Q: The target is the DUF2635 domain-containing protein from Enterobacteriaceae, and the binder is an antibody Fv, with each chain numbered sequentially from its first residue.
Target sequence: MKKHIKPAREGLNVRKPDGLHLSPAGETTTVTAFWLRRQAQGDVVITTIQPATENTLAESRPARLVKEK
Starting heavy-chain and light-chain sequences: VH: EVQLVESGGGLVQPGGSLRLSCAASGFTLSTYDMHWVRQAPGKGLEWVGWIYPSSGTTNYADSVKGRFTISADTSKNTAYLQMNSLRAEDTAVYYCARGSEKYIADSPPVEGMGYWGQGTLVTVSS VL: DIQMTQSPSSLSASVGDRVTITCRASQDIEKHLAWYQQKPGKAPKLLIYSASRLHSGVPSRFSGSGSGTDFTLTISSLQPEDFATYYCQQEYSFPFTFGQGTKVEIK

The predicted pose of the binder on its target:
């Protein structure tokens, strides 16, 4: 199961299991026990990957009314 | 000197309850993962569960879920395993073990249970 | 749950032998594998974590390798104090699980 995982605070250098730094903006990756422990320790935030927002649903749907006038 | 000392084992009837303690010294319990692991006589190791004491976050093996509860009292530097609805198959030596330390910035990840107690025997028998 | 299967269940060897024990996971666990040594009547001791990293104080004759599903513990030259039971354990996902153990006996 993949989720978005990022450092819990700005400037916090979190290392991944391979030894490379976790991107400051976060990465989408598998939520392993390694990451759950980092979350419990307060070092990362794990969030559900949200579908792209379709906030344009109502506002970007122009009602085509041939008007008269 | 890191030490973990389990206590509270003994003989208990099926359906009974027992609380085990894991007293830690030489380190601060709240900065480490803590595990319970058991070993039935003549058998292999079985992981029971885990706690991060600062947050109280836990996880359990399916064989004990709903019957066992892991907790910690950081002011006493002690972890606990509350065992309810005990069954004969719960007979084992129970160990507590220290896992990984709280994140240390820009340090290589460390895993594994590096320090173990001596174990305490729980016997569930009529 | 992730099953961990060790091979062999037991082996006999002489002092000085190179000993290899394998551990197979039922799914990809990356490198989240630990090896433990246990002598009768004693608590287990951590040897290797993260598949290949030696725990503090462990002799360099012990080494670990592998990734994914297949892992190996190697003792390059068996010593008298190495006769024990060895367990692998995955730490990839909860619940953590151990292999069934490999008993290394004197020949």
């Amino acid at each position: 199961m993949k989720k978005h995982i990022k450092p819990a605070r700005e400037g916090l250098n979190v290392r991944k299991p391979d030894g490379l730094h976790l991107s400051p903006a976060g990465e989408t990756t598998t939520v392993t026990a390694f990451w759950l422990r980092r979350q419990a320790q307060g070092d990362v935030v794990i969030t559900t990957i949200q579908p792209a927002t379709e906030n344009t649903l109502a506002e970007s749907r122009p009602a085509r009314l041939v008007k008269e006038k | 000197e890191v030490q973990l000392v389990e206590s509270g084992g003994g003989l208990v009837q099926p359906g009974g309850s027992l609380r085990l303690s894991c007293a830690a010294s030489g380190f601060t319990l709240s900065t480490y993962d803590m595990h319970w692991v058991r070993q039935a006589p003549g058998k292999g190791l079985e992981w029971v569960g885990w706690i991060y004491p600062s947050s109280g976050t836990t996880n359990y093996a399916d064989s004990v879920k709903g019957r066992f509860t892991i907790s910690a009292d950081t002011s006493k530097n002690t972890a606990y395993l509350q065992m309810n609805s005990l069954r004969a198959e719960d007979t084992a030596v129970y160990y507590c073990a220290r896992g990984s330390e709280k994140y240390i910035a820009d340090s290589p990840p460390v895993e594994g249970m590096g320090y173990w107690g001596q174990g305490t025997l729980v016997t569930v028998s009529s | 749950d992730i099953q961990m299967t060790q091979s062999p269940s037991s082996l006999s060897a002489s002092v000085g032998d190179r000993v290899t024990i394998t551990c197979r996971a039922s799914q990809d666990i990356e490198k989240h594998l630990a090896w433990y040594q246990q002598k009768p009547g004693k608590a287990p001791k951590l040897l290797i974590y993260s598949a290949s990293r030696l725990h503090s104080g462990v002799p360099s004759r012990f080494s670990g390798s592998g990734s994914g599903t297949d892992f190996t513990l190697t003792i390059s030259s068996l010593q008298p104090e190495d006769f024990a039971t060895y367990y692998c354990q995955q730490e990839y996902s909860f619940p953590f699980t151990f292999g069934q153990g490999t008993k290394v006996e004197i020949k």
The structures and the binding effects discussed here are all computed, and none has been measured in an experiment. First variant: light-chain E91I, in CDR-L3. What happens when this acid becomes a greasy, branched side chain?

A: It ranks far worse than the parent, so Glu91 stays. In the parent, Glu91 sits near target Ala33, Phe34 and Arg37 without a firm contact. With Ile91 the model no longer settles on a confident binding arrangement, so there are no new contacts to read. Losing a negative charge close to Arg37 is a plausible reason.

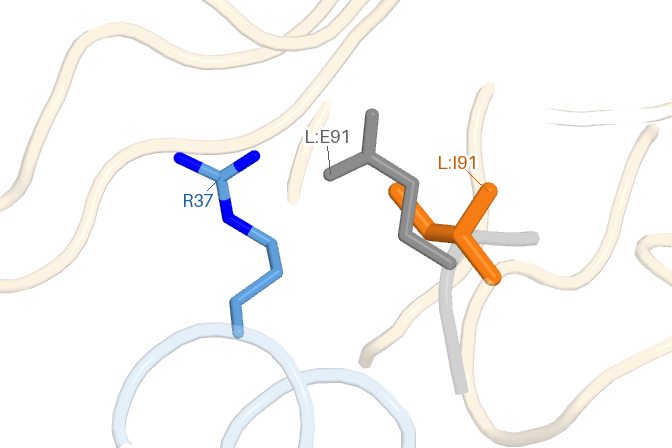
Light-chain E91I near target Arg37, with the old side chain in gray, the new one in orange and the target's residues in blue. The close-ups each come from a single predicted structure, whose polar contacts are dashed; only those that persist from model to model count as bonds in the text.

Q: Next, heavy-chain D33T in CDR-H1, which trades an acid for a small, neutral, polar residue.

A: This swap is predicted to be harmful, and by a large margin; the parent is unchanged. Asp33 forms a salt bridge with target Arg37, whereas Thr33 only rests against that arginine. Heavy-chain Ser100 picks up a hydrogen bond to Arg37 and Tyr103 now touches Arg38, but Tyr103's backbone hydrogen bond to Asp43 goes. The likely reason is the lost charge pairing, which the new contacts do not appear to replace.

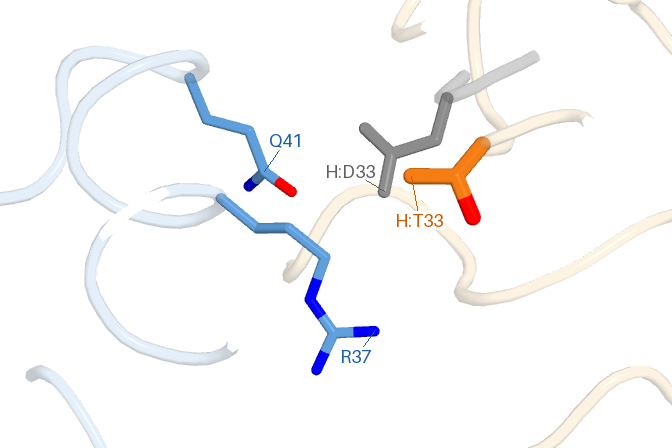
Heavy-chain D33T with target Arg37 and Gln41.

Q: Heavy-chain S107D does the reverse, adding an acid in CDR-H3. How does it fare?

A: About level with the parent, so it is predicted to be harmless and is not carried forward. Ser107 lies close to target Arg15 without a firm contact, and so does Asp107. Nearby, heavy-chain Asp106 gains a backbone hydrogen bond to Arg15 while Tyr103 loses its own to Asp43. The new charge forms no salt bridge, which may be why it changes so little.

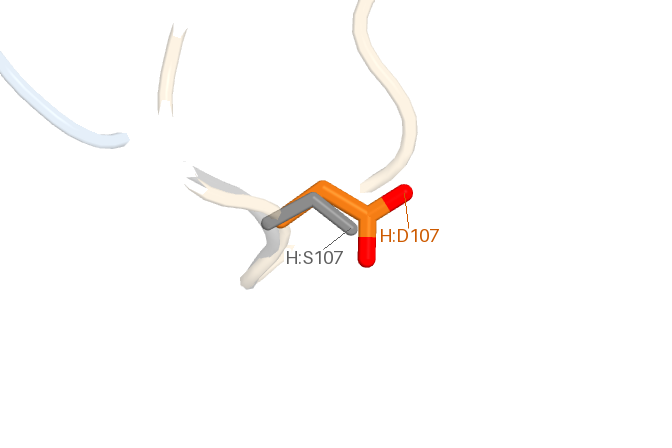
Heavy-chain S107D, with no target residue close enough to be drawn.

Q: What about heavy-chain S55Q in CDR-H2? Glutamine is still polar, but much longer than serine.

A: It ranks worse, and Ser55 is kept. Ser55 sits near target Ala40 with no firm contact, while Gln55 makes a hydrogen bond to Ala40's backbone. Heavy-chain Asp106 also gains a backbone hydrogen bond to Arg15. An extra hydrogen bond therefore does not guarantee a better ranking; the longer side chain may simply cost more than the bond repays.

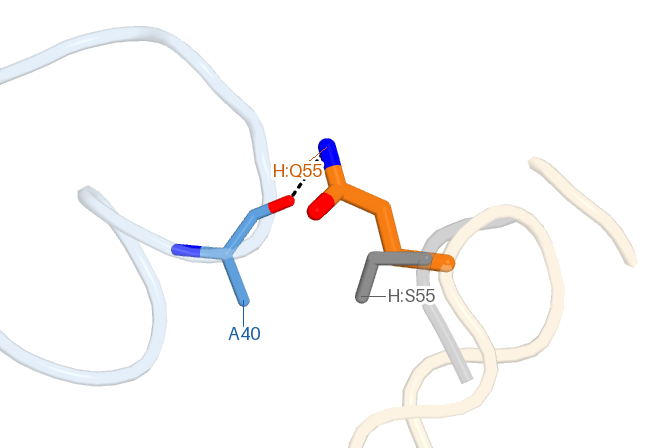
Heavy-chain S55Q beside target Ala40.

Q: Now light-chain R53I in CDR-L2, which removes a positive charge and adds a greasy side chain.

A: No real change: the variant ranks about the same, and the parent keeps Arg53. Neither Arg53 nor Ile53 holds a steady contact with the target. That fits a position at the margin of the interface, where side-chain chemistry has little to act on.

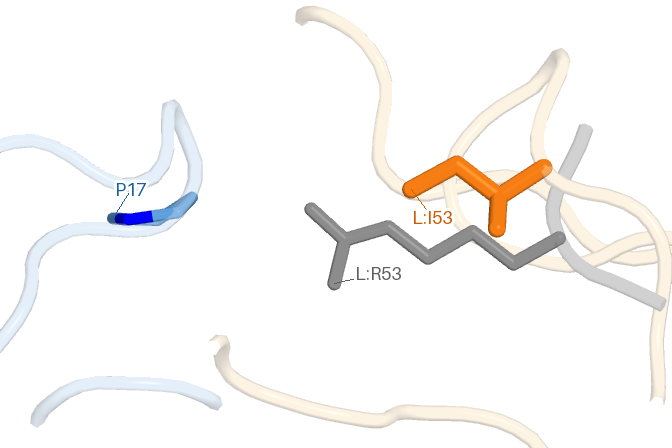
Light-chain R53I, with target Pro17 drawn.

Q: Heavy-chain Y103R, back in CDR-H3, replaces an aromatic ring with a long, positively charged chain. Is the tyrosine needed?

A: Apparently not, since the variant ranks about the same, though it does not displace the parent. That is striking, because Tyr103 has many contacts: it lies against target Leu12, Asn13, Val14 and Asp43, its side chain hydrogen-bonds to Asn13's backbone, and its own backbone bonds to Gln41 and Asp43. Arg103 keeps only a loose approach to Asp43. Heavy-chain Ala105 moves into contact with Leu12, Val14 and Asp43, which may make up for part of the loss.

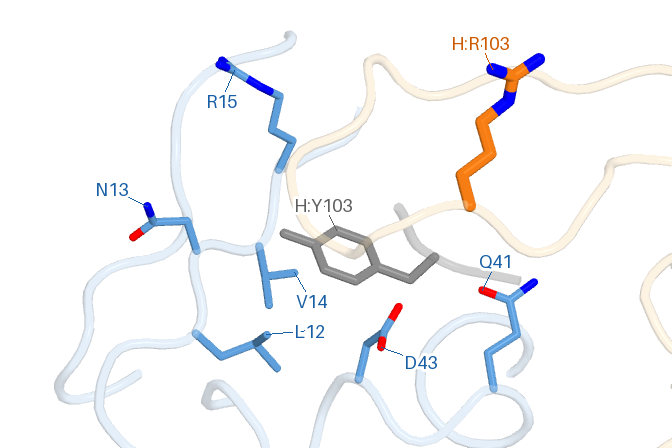
Heavy-chain Y103R with target Leu12, Asn13, Val14, Arg15, Gln41 and Asp43.

Q: The same type of swap, heavy-chain Y52R, can be made in CDR-H2. Does it behave the same way?

A: No, this one ranks far worse, and Tyr52 remains. Tyr52 lies against target Ala40 and Gln41. With Arg52 the model finds no binding arrangement it is confident in, so what the arginine would touch is unknown. One inference is that this spot needs a flat aromatic ring, which arginine lacks.

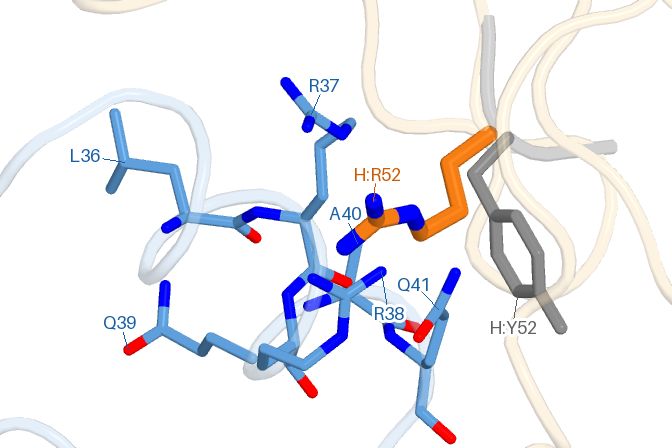
Heavy-chain Y52R, laid onto the parent's pose, with target Leu36, Arg37, Arg38, Gln39, Ala40 and Gln41.

Q: Then try heavy-chain Y52H, which keeps a ring but makes it smaller and more polar.

A: Histidine is predicted to be harmless here: the variant ranks about level, and the parent still carries Tyr52. His52 rests against the same two target residues, Ala40 and Gln41. Elsewhere, heavy-chain Ser100 gains a hydrogen bond to Arg37 and Tyr103 loses its backbone bond to Asp43. The result fits the idea that an aromatic ring is what matters at this position.

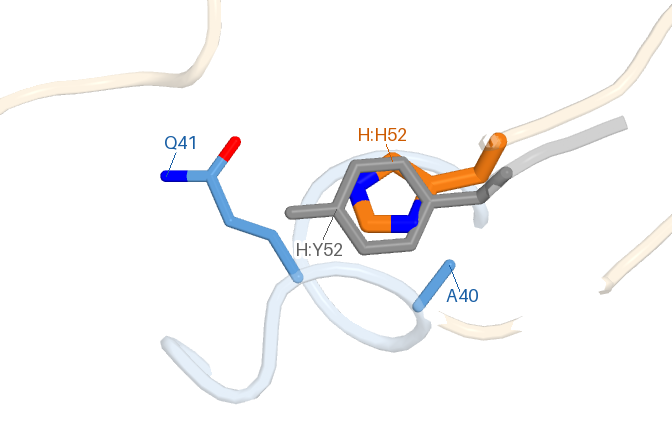
Heavy-chain Y52H with target Ala40 and Gln41.

Q: Return to position 103 with heavy-chain Y103D, a much shorter side chain with a negative charge.

A: This variant ranks better and becomes the new parent, so Asp103 is carried forward. Tyr103's broad contacts and hydrogen bonds disappear. Asp103 merely sits near target Asn13, Val14, Arg15, Arg38, Gln41 and Asp43, while heavy-chain Ser55 gains a hydrogen bond to Ala40's backbone. The contact changes do not clearly explain the gain, but a small polar side chain may suit this spot better than a bulky one.

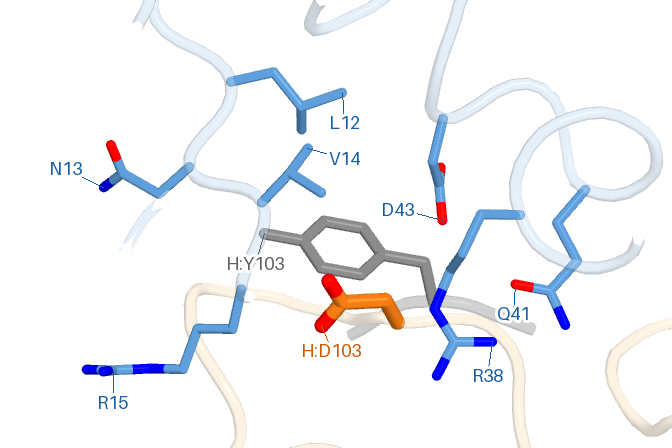
Heavy-chain Y103D with target Leu12, Asn13, Val14, Arg15, Arg38, Gln41 and Asp43.

Q: On this new parent, heavy-chain P109M replaces a rigid proline in CDR-H3 with a longer, flexible, greasy residue.

A: It ranks worse, so Pro109 stays. Pro109 lies against target Arg15 and Phe34; Met109 keeps Phe34 but shifts from Arg15 to Arg37 and Arg38. Heavy-chain Asp103 gains a salt bridge with Arg38, yet three other contacts go: Asp33's packing against Arg37, Ser55's hydrogen bond to Ala40's backbone and Lys102's to Gln41's backbone. The larger, more flexible side chain probably disturbs its neighbors.

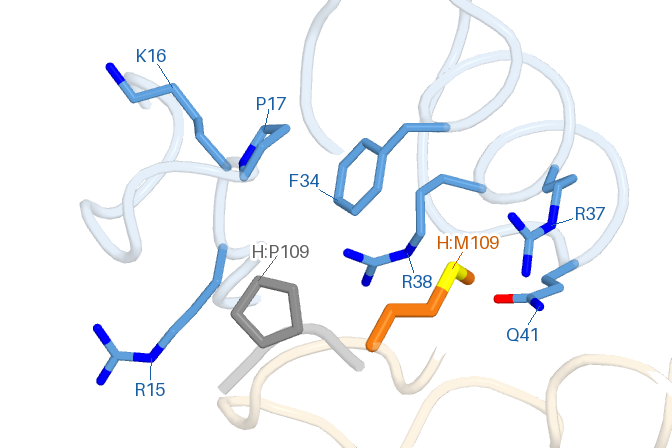
Heavy-chain P109M with target Arg15, Lys16, Pro17, Phe34, Arg37, Arg38 and Gln41.

Q: Does Asp103 need its charge? Heavy-chain D103S keeps the residue small and polar but neutral.

A: The two rank about the same, and the parent keeps Asp103. Ser103 makes a backbone hydrogen bond to target Asp43, while heavy-chain Ser55 loses its bond to Ala40's backbone. In this parent, then, the negative charge is not clearly required, and small size with polarity may be enough.

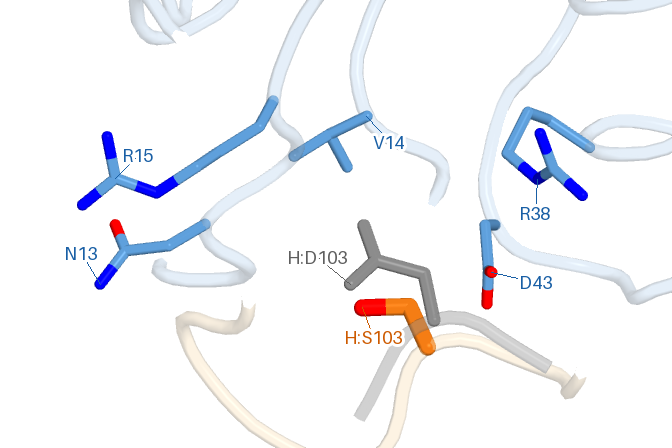
Heavy-chain D103S with target Asn13, Val14, Arg15, Arg38 and Asp43.

Q: On the light chain, H32I in CDR-L1 swaps a polar aromatic ring for a greasy, branched side chain.

A: That is predicted to be strongly harmful, and His32 is retained. His32 lies against target Pro17 and Phe34. Ile32 leaves the model without a confident binding arrangement, so its contacts cannot be judged. The loss of the aromatic ring beside Pro17 and Phe34 is a reasonable suspect.

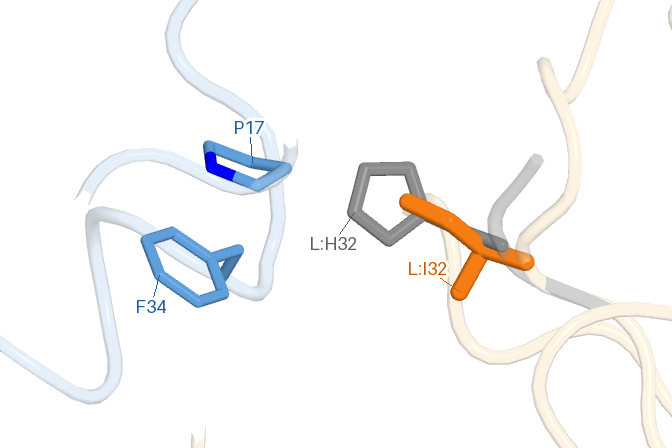
Light-chain H32I with target Pro17 and Phe34.

Q: And light-chain Y92Q in CDR-L3, which gives up a ring but stays polar?

A: Far worse again, with the parent unchanged. Yet Gln92 keeps what Tyr92 has: contact with target Thr32 and a backbone-to-backbone hydrogen bond with Ala33. The only listed loss is at a distance, where heavy-chain Ser55 drops its hydrogen bond to Ala40's backbone. These contacts do not explain so large a drop; the missing aromatic surface is only a possible cause.

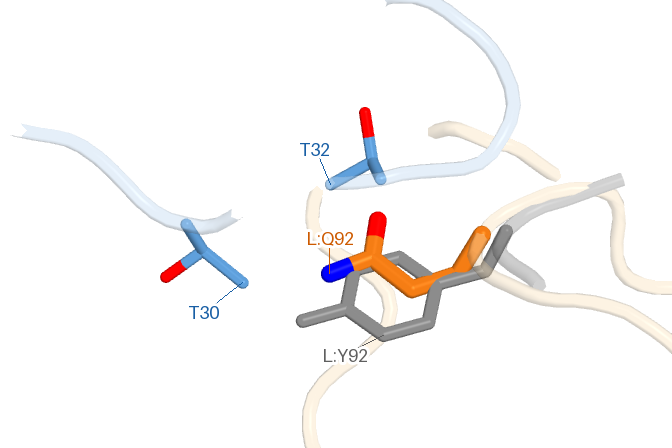
Light-chain Y92Q with target Thr30 and Thr32.

Q: Heavy-chain Y52R was tried before Asp103 entered the parent. What does it do in the present one?

A: It still ranks far worse, and Tyr52 stays. Tyr52 again rests against target Ala40 and Gln41, and Arg52 again yields no arrangement the model trusts. The Asp103 background does not rescue the swap, which is consistent with a need for an aromatic ring.

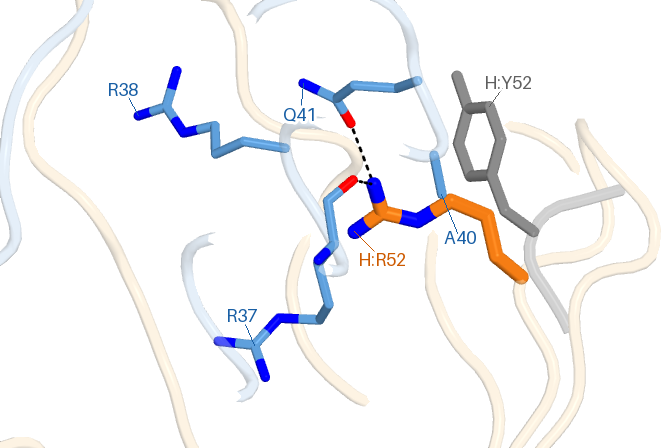
Heavy-chain Y52R in the Asp103 parent, with target Arg37, Arg38, Ala40 and Gln41.

Q: Heavy-chain S55D puts an acid where glutamine was tried earlier. Does a shorter side chain than glutamine fare any better?

A: It ranks far worse than its parent, which keeps Ser55. Ser55 now hydrogen-bonds to target Ala40's backbone, but Asp55 only comes near Ala40. Heavy-chain Thr57 also loses its contact with Ala40, and Lys102 its salt bridge with Asp43, although Asp103 gains one with Arg38. Both replacements tried here are larger than serine, so limited room is a fair inference.

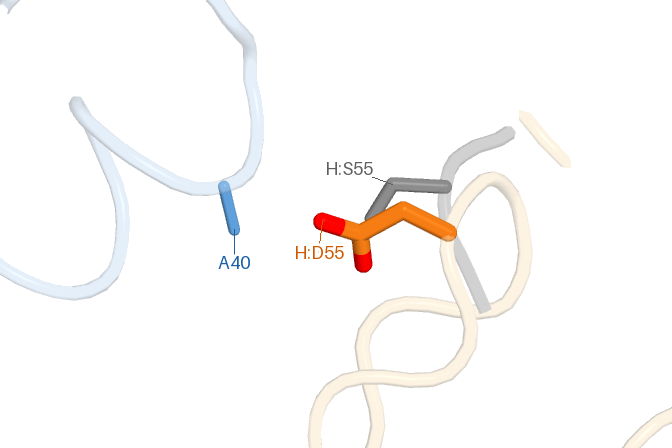
Heavy-chain S55D beside target Ala40.

Q: Light-chain F94Q, also in CDR-L3, exchanges a greasy ring for a polar chain.

A: The prediction is a large loss, so Phe94 remains. Phe94 lies against target Ala33 and Leu36, while Gln94 only approaches Ala33. Heavy-chain Trp50 also loses contact with Arg37, despite a new contact there from Ser100 and a salt bridge between Asp103 and Arg38. A polar side chain is probably a poor match for greasy Ala33 and Leu36.

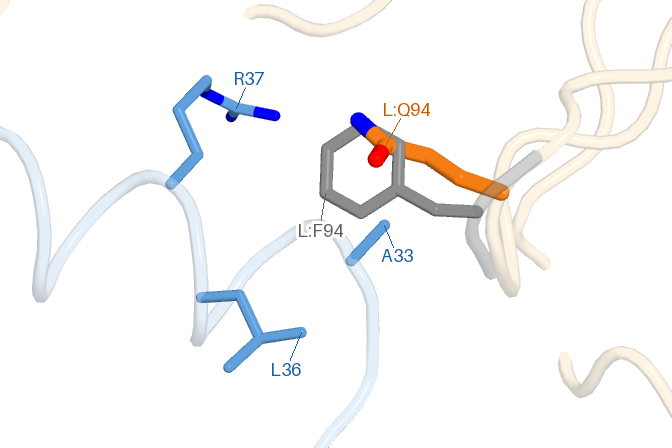
Light-chain F94Q with target Ala33, Leu36 and Arg37.

Q: Heavy-chain G99N, in CDR-H3, gives a bare glycine a small polar side chain. Does it matter?

A: Yes, it ranks better, and Asn99 joins Asp103 in the new parent. Gly99 has no steady target contact, and Asn99 only comes near Arg37. The larger changes are next door: heavy-chain Asp103 gains salt bridges with Arg37 and Arg38 and a hydrogen bond to Gln41, while Lys102 loses its contacts with Gln41 and its salt bridge with Asp43. The benefit may therefore come through Asp103's charge pairing more than from Asn99 itself.

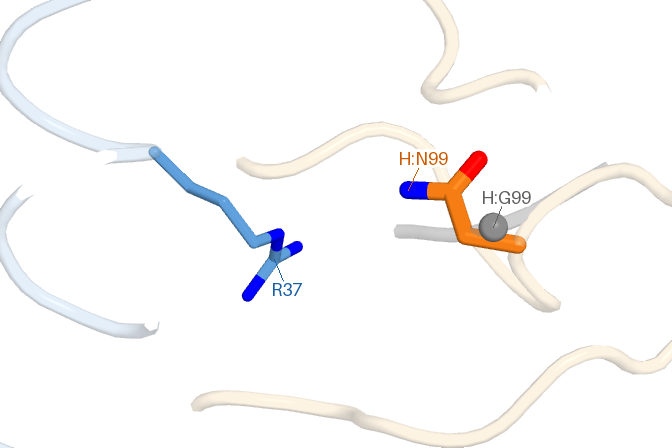
Heavy-chain G99N near target Arg37.

Q: With both swaps in place, consider heavy-chain T57V in CDR-H2. Valine is close to threonine in size but has no hydroxyl.

A: It ranks far worse, and Thr57 is kept. Val57 still lies against target Ala40, as Thr57 does. Heavy-chain Asp103 loses its contact with Arg38 and its side-chain hydrogen bond to Gln41, gaining a backbone bond to Gln41 instead, and Asp106 loses its backbone-to-backbone bond with Asn13. Lost polarity at position 57 may contribute, but the contacts do not show how.

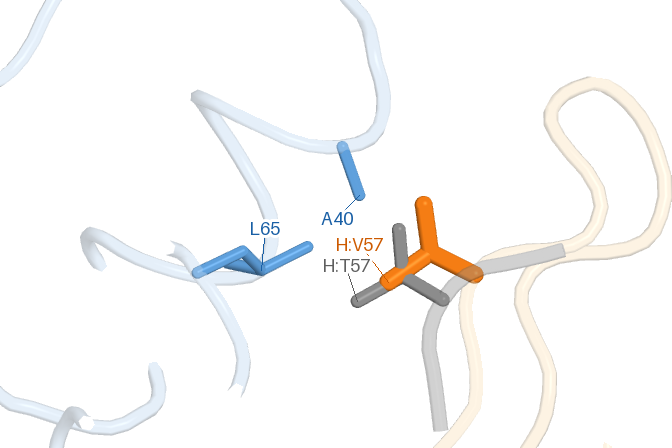
Heavy-chain T57V with target Ala40 and Leu65.

Q: Which design comes out on top, and what does it carry?

A: The best is the parent with heavy-chain Y103D + G99N, which ranks far better than the starting design. Each swap ranks better when added on its own to the parent of its time.
Final heavy-chain and light-chain sequences: VH: EVQLVESGGGLVQPGGSLRLSCAASGFTLSTYDMHWVRQAPGKGLEWVGWIYPSSGTTNYADSVKGRFTISADTSKNTAYLQMNSLRAEDTAVYYCARNSEKDIADSPPVEGMGYWGQGTLVTVSS VL: DIQMTQSPSSLSASVGDRVTITCRASQDIEKHLAWYQQKPGKAPKLLIYSASRLHSGVPSRFSGSGSGTDFTLTISSLQPEDFATYYCQQEYSFPFTFGQGTKVEIK

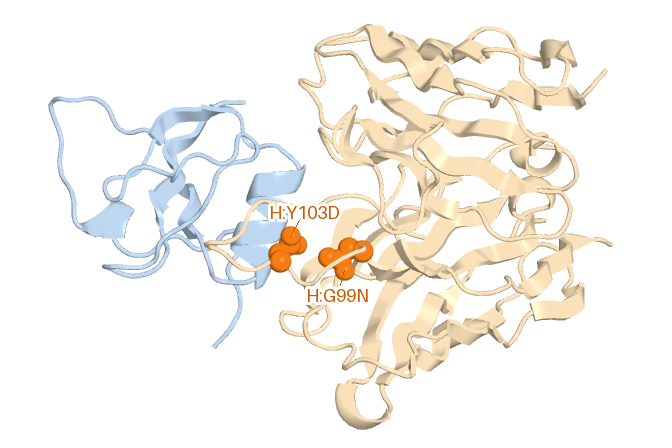
The whole final complex, with the target in pale blue, the binder in pale orange and the side chains that differ from the start as orange spheres.

Q: What, then, does this target want from a binder?

A: The predictions favor meeting the target's arginines with acids. Heavy-chain Asp33 pairs with Arg37, and losing it is predicted to be costly. Asp103 pairs with Arg37 and Arg38 in the final design, although serine matched it before Asn99 was present and has not been tried since. An acid is not useful everywhere: Asp107 changes little, and Asp55 is harmful.

Around Ala40, the predictions favor an aromatic ring at heavy-chain 52, where tyrosine and histidine rank alike and arginine fails twice. They also favor small Ser55 over glutamine or aspartate, and Thr57 over valine.

On the light chain, they favor keeping Phe94 against Ala33 and Leu36, His32 beside Pro17, and Tyr92 and Glu91, though the reasons for the last two are less certain. Heavy-chain Pro109 is also better left alone than changed to methionine.

More contact is not always better: Tyr103 touches much of the target, yet a small aspartate ranks above it. Light-chain position 53 appears free to vary, at least between arginine and isoleucine.